The target is a type II toxin-antitoxin system prevent-host-death family antitoxin from an Actinomycetes bacterium, possibly just one domain of it: MRMPISSASRKGVSGVVAAAEDQTVVLTNHGRAVALVEGANQVEASARLLREASLAVLDAAADLVEQRTPRFSLDEVCARLGVSADHVRALVAVRMSAAP

The starting binder is a 121-residue nanobody: EVQLVESGGGLVQAGGSLRLSCAASGRTSGLFSMGWFRQAPGKERTFVARINLISGRTYYADSVKGRFTISRDNAKNTVYLQMNSLKPEDTAIYYCAAVVIDDDGYIERYWGQGTQVTVSS

The site is mostly helical. The target offers hydrophobic side chains such as L55, L58 and V92, an acidic stretch of D59, D63 and E66, and a loop carrying R71, F72 and S73. The nanobody's CDR1 lies near target R95, CDR2 meets the acidic stretch, and CDR3 runs along the loop. Residues are numbered sequentially along each chain, without an antibody scheme.

Every structure and binding change here comes from computer prediction, with nothing measured at the bench. Each step makes one or more swaps in the current lead, which at first is the starting nanobody.

Q: Binder Y106 in CDR3 rests against target R71, F72 and S73. What does Y106F do?

A: Computed binding is about the same, and the swap is set aside. Phenylalanine keeps those contacts, suggesting that the ring does the packing and the hydroxyl adds little.

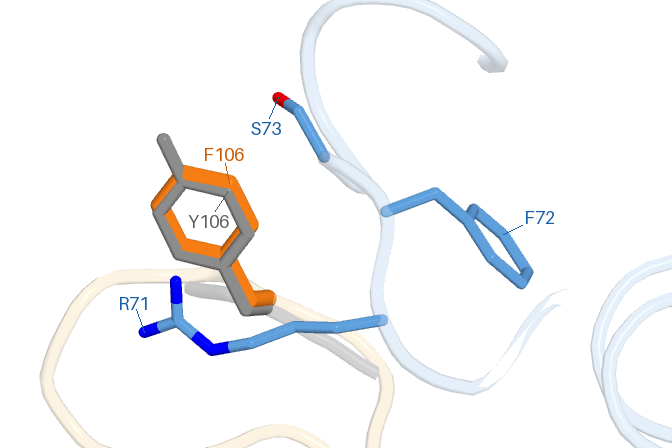
Y106F beside target R71, F72 and S73, with the old side chain in gray, the new one in orange and target residues in blue. Dashes in these pictures mark polar contacts in a single prediction; the text counts only contacts that most of the models share.

Q: Binder F32 in CDR1 nestles against target L58, A61 and V92, while L53 in CDR2 grazes target R95. How does F32W/L53P fare?

A: It ranks far worse and is dropped. The variant has no reliable pose to inspect. Tryptophan may be too bulky, or proline may distort CDR2, but this step cannot separate them.

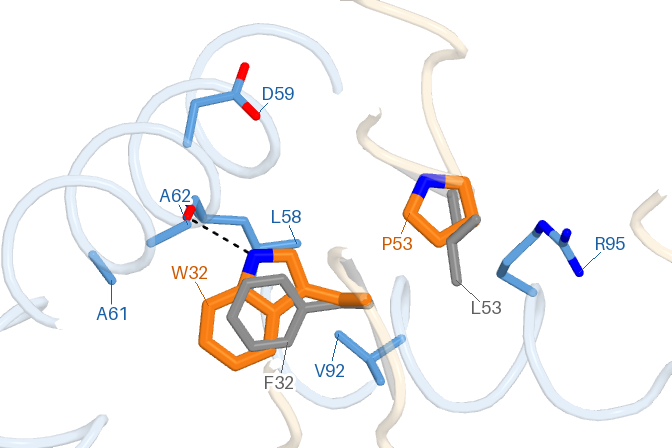
F32W/L53P with target L58, A61, V92 and R95 among the residues drawn.

Q: Binder R50 in CDR2 lies against target A62 and D63 and forms a salt bridge with E66. What about R50H/L53I, which also changes the leucine near target R95?

A: The modelled interaction gets weaker, so the starting design stays. The variant's placement is uncertain. A plausible cause is that histidine, shorter and mostly neutral, suits the acidic stretch less well than arginine.

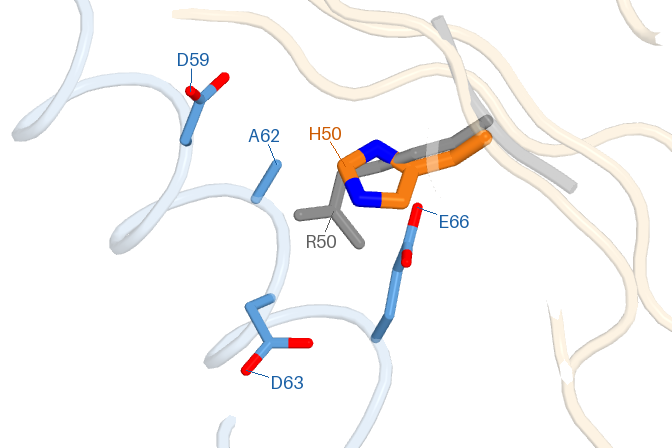
R50H facing target D59, A62, D63 and E66.

Q: Binder I101 in CDR3 touches target L74 and V92. What happens with I101L?

A: The ranking hardly moves, and isoleucine stays. Leucine keeps both partners and adds target R89, while binder I107 trades target L74 for V65. Either hydrophobic shape seems to fit.

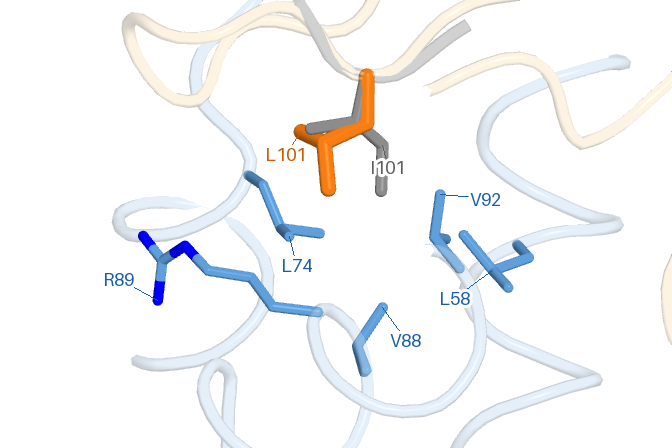
I101L among target L58, L74, V88, R89 and V92.

Q: Binder Y59 in CDR2 leans on target D59 and hydrogen-bonds to it. What comes of Y59H?

A: Predicted affinity is essentially unchanged, and the swap is not kept. Histidine only brushes target D59, so the tyrosine's hydrogen bond may contribute little.

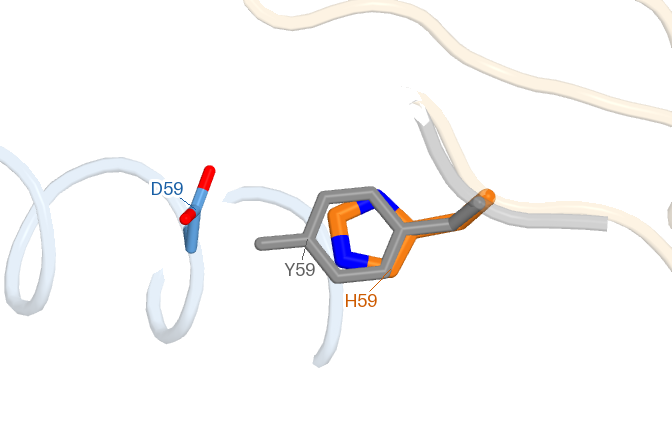
Y59H next to target D59.

Q: Binder R109 in CDR3 touches target V65 and hydrogen-bonds to its backbone, and binder Y106 lies along the target loop. What does Y106F/R109Q do?

A: Computed binding goes up, and this becomes the current lead. F106 keeps its loop contacts, and Q109 touches target V65 without the hydrogen bond. Binder R50 stops packing against target D63, and binder D104 loses its salt bridge to target R71.

Since Y106F alone makes little difference, R109Q is the likely contributor, by itself or in combination. The contacts do not explain the gain.

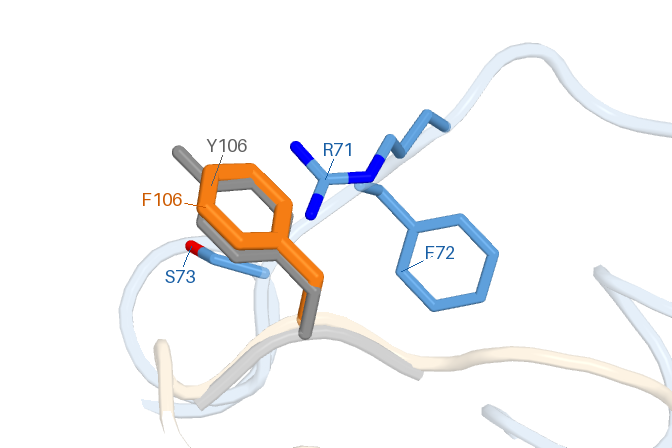
The Y106F half of the pair, with target R71, F72 and S73.

Q: Binder L53 has only a glancing contact with target R95. How does L53I do on its own?

A: It ranks about level with the current lead and is left out. I53 makes a backbone hydrogen bond to target R95, with no evident benefit. This tolerance points to R50H as the likelier problem in the earlier pair.

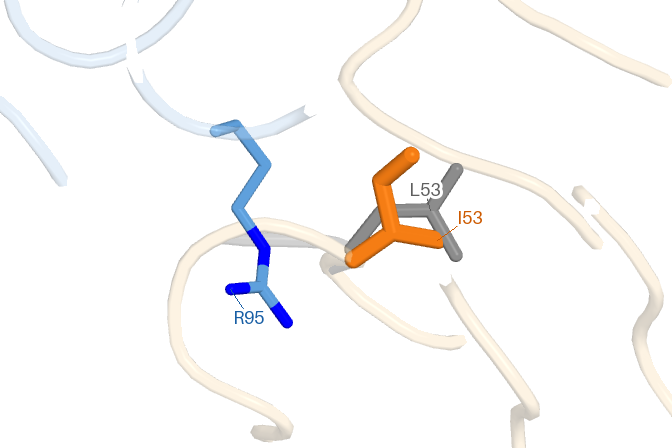
L53I beside target R95.

Q: Binder L31 in CDR1 makes a backbone hydrogen bond to target R95. What follows from L31F?

A: The swap is expected to reduce affinity, so leucine stays. The hydrogen bond survives, and binder R50 and D104 regain their lost contacts with target D63 and R71. Nothing in those contacts accounts for the decline.

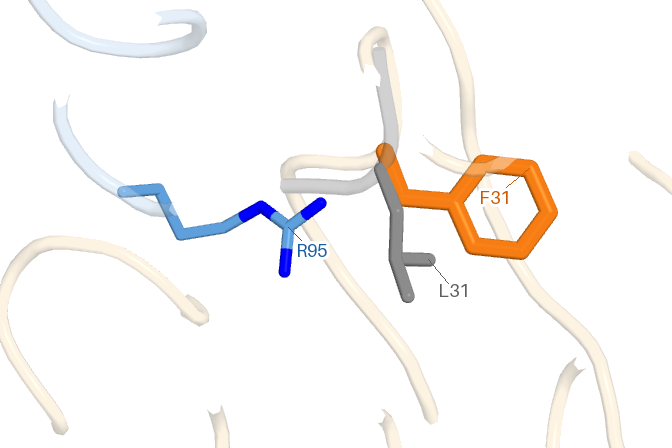
L31F beside target R95.

Q: Binder F106 sits against target R71, F72 and S73. What is the effect of F106E?

A: Computed binding goes down sharply, and the swap is discarded. No dependable pose emerges. Glutamate could in principle pair with target R71, but the similar showing of tyrosine and phenylalanine suggests that this loop needs a broad ring against it.

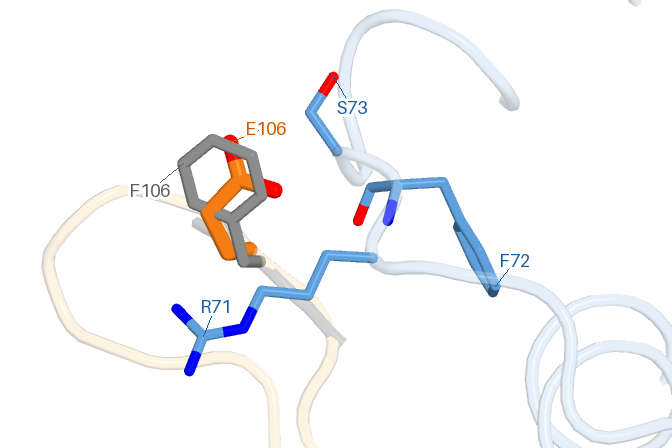
F106E with target R71, F72 and S73.

Q: Binder T28 in CDR1 has a backbone hydrogen bond to target R95. How does T28W turn out?

A: The modelled interaction gets stronger, and W28 joins the current lead. Tryptophan gives up that bond and just skims target M96. Binder R50 packs against target D63 again, while binder V99 eases off target V65. So little direct contact leaves the gain unexplained, though an effect on CDR1's shape is possible.

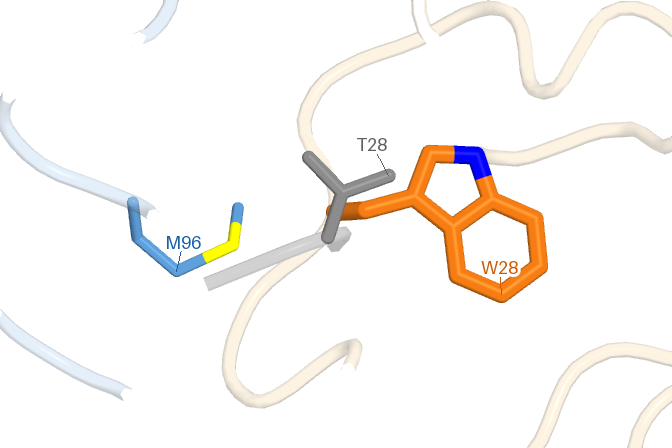
T28W near target M96.

Q: In the current lead, binder L53 rests on target R95 and binder I101 on target L74. What does L53G/I101G do?

A: It ranks much worse, and neither swap is kept. The complex cannot be modelled with confidence. Glycine removes both hydrophobic side chains and may loosen both loops, so either change could be responsible.

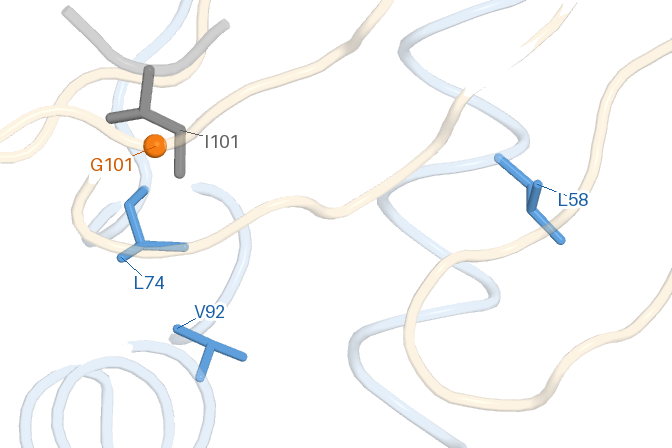
I101G with target L58, L74 and V92.

Q: What about L53Y alone, replacing the binder leucine that rests on target R95?

A: Predicted affinity falls steeply, and leucine remains. Tyrosine finds no consistent partner on the target. Binder F32 picks up target A61, while binder R50 loses its packing against target D63. The ring may be too large for a spot that accepts leucine and isoleucine.

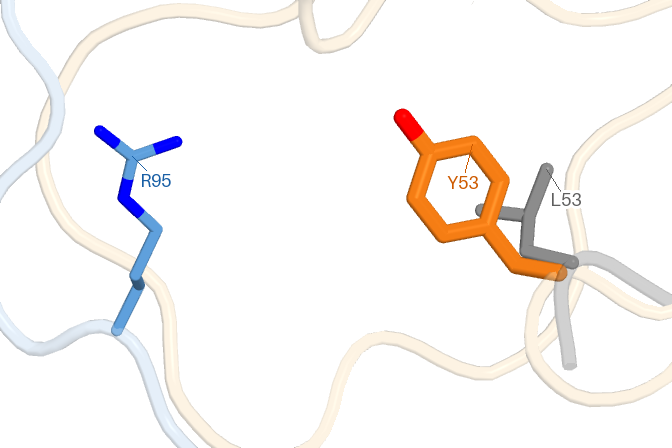
L53Y beside target R95.

Q: Binder R50 contacts target A62, D63 and E66, with a salt bridge to the last, and binder S55 in CDR2 touches target L55. How does R50Y/S55R fare?

A: The modelled interaction gets far weaker, and the pair is dropped. There is no trustworthy pose. Losing the positive charge facing target E66 would fit the R50H result, but a long arginine beside target L55 could also hurt.

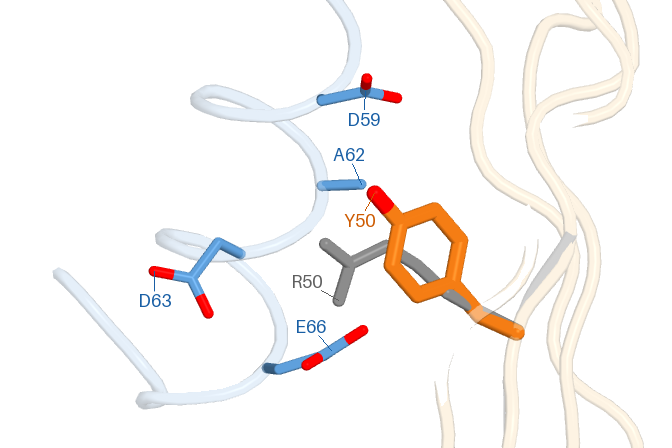
R50Y laid onto the earlier design's pose, with target D59, A62, D63 and E66.

Q: Binder R57 in CDR2 forms salt bridges with target E52 and D59, and G105 in CDR3 bonds backbone to backbone with target L74. What happens with R57Y/G105D?

A: Computed binding drops a long way, leaving the current lead in place. Y57 has no stable target contact. D105 keeps the backbone bond and gains a salt bridge to target R89, but sits close to the negatively charged target D75. The lost arginine bridges, that repulsion or the loss of glycine's flexibility could each contribute.

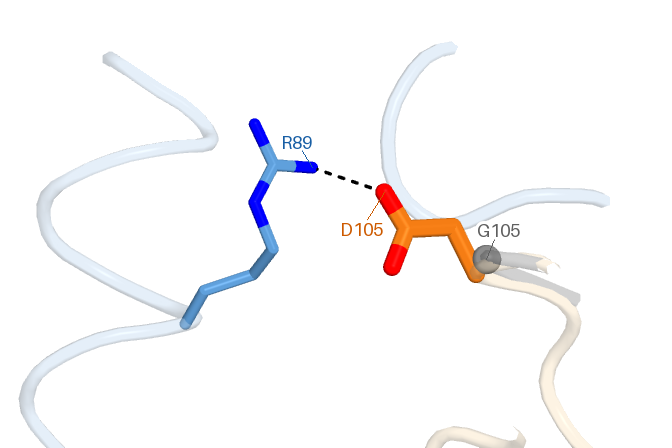
G105D next to target R89.

Q: Binder N52 in CDR2 hydrogen-bonds to target D59. What does N52S change?

A: The modelled interaction holds about steady, and asparagine is retained. The shorter serine scarcely reaches target D59. As with Y59H, an individual hydrogen bond to this aspartate appears dispensable.

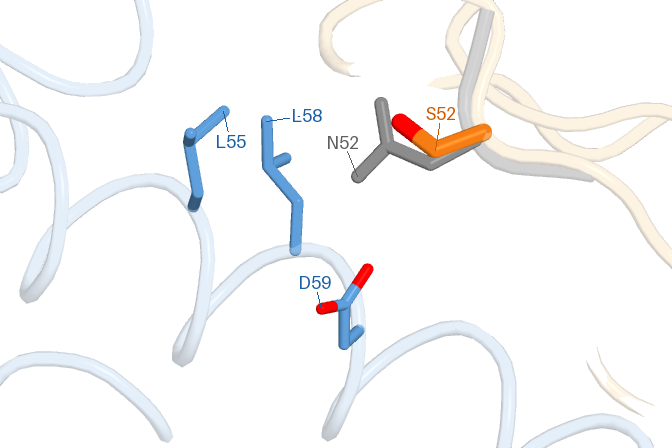
N52S with target L55, L58 and D59.

Q: Binder L53 still lies against target R95. How does L53F rank?

A: Far worse, so it is not carried forward. Phenylalanine keeps the contact, but binder R72 now sits near target R95, bringing positive charges together. That may add to the cost, although ring bulk is the explanation that also fits tyrosine.

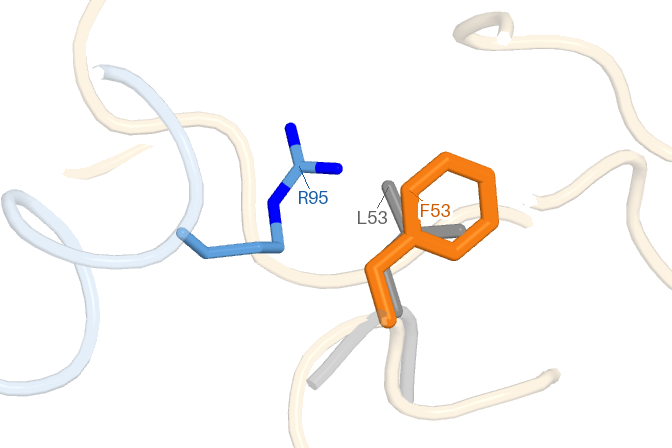
L53F beside target R95.

Q: Binder I54 in CDR2 is tucked against target L55, V92 and R95. What comes of I54F?

A: Computed binding shows no real change, and isoleucine stays. The ring contacts target L91 and V92, and F54 makes a backbone hydrogen bond to target R51. Binder F32 gains target A61 as binder L53 loses target R95, so gains and losses may cancel.

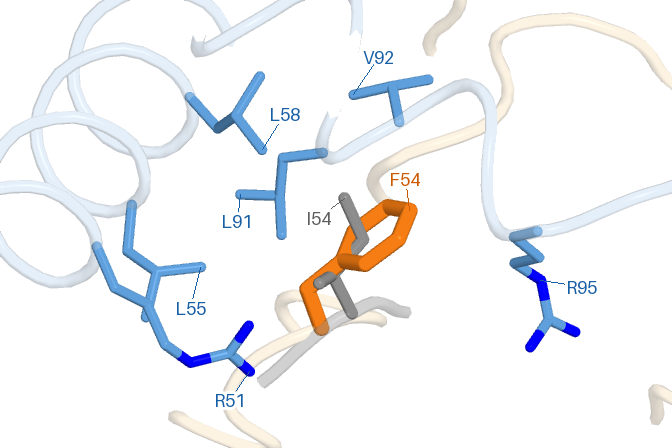
I54F among target R51, L55, L58, L91, V92 and R95.

Q: Binder V99 in CDR3 only just reaches target V65. What does V99Y do?

A: It is expected to enhance affinity and enters the current lead. Tyrosine lies across target A62, V65 and E66 and hydrogen-bonds to E66, while binder R50 stops packing against target D63. The larger side chain probably fills space that valine leaves open, with a hydroxyl suited to the acidic surface.

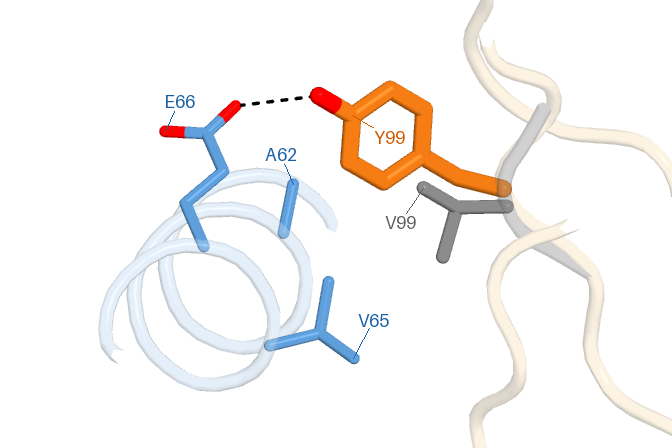
V99Y against target A62, V65 and E66.

The best design overall carries T28W/V99Y/Y106F/R109Q and ranks far better than the start, with moderate confidence in its predicted interface: EVQLVESGGGLVQAGGSLRLSCAASGRWSGLFSMGWFRQAPGKERTFVARINLISGRTYYADSVKGRFTISRDNAKNTVYLQMNSLKPEDTAIYYCAAYVIDDDGFIEQYWGQGTQVTVSS

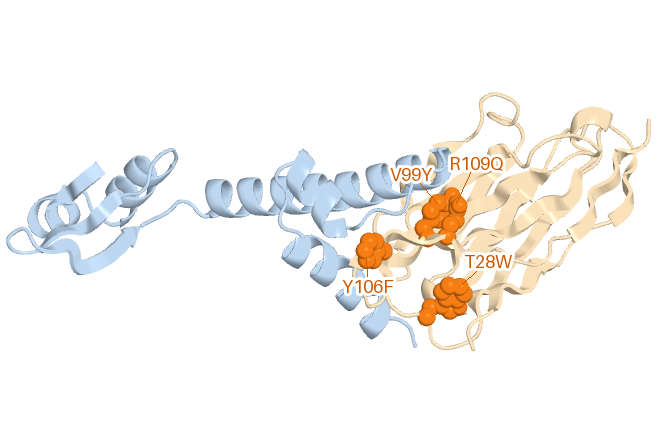
The whole final complex, with the target in pale blue, the binder in pale orange and side chains that differ from the start as orange spheres.

So what does this target want? Along its acidic helix, the predictions favor arginine at binder position 50, forming salt bridges with target D63 and E66, and tyrosine at 99, covering target A62, V65 and E66. The binder's framework residues F37 and F47 also rest against that glutamate.

Along the target loop, they favor an aromatic ring at binder 106. Binder G105 and I107 pair with the backbone of target L74 and F72, and the acidic binder residues D102 and E108 face target R71. Hydrophobic side chains at binder 32, 54 and 101 cover the target's leucines and V92, with some freedom of shape at 54 and 101. Binder 53 does best with leucine or isoleucine. Tryptophan at 28 and, alongside F106, glutamine at 109 are also favored, for unclear reasons.

The predictions argue against aromatic rings at binder 53, phenylalanine at 31 and glutamate at 106. With less certainty, because the swaps come in pairs, they also argue against replacing binder R50 or R57, enlarging F32, S55 or G105, putting proline at 53, or cutting 53 and 101 back to glycine.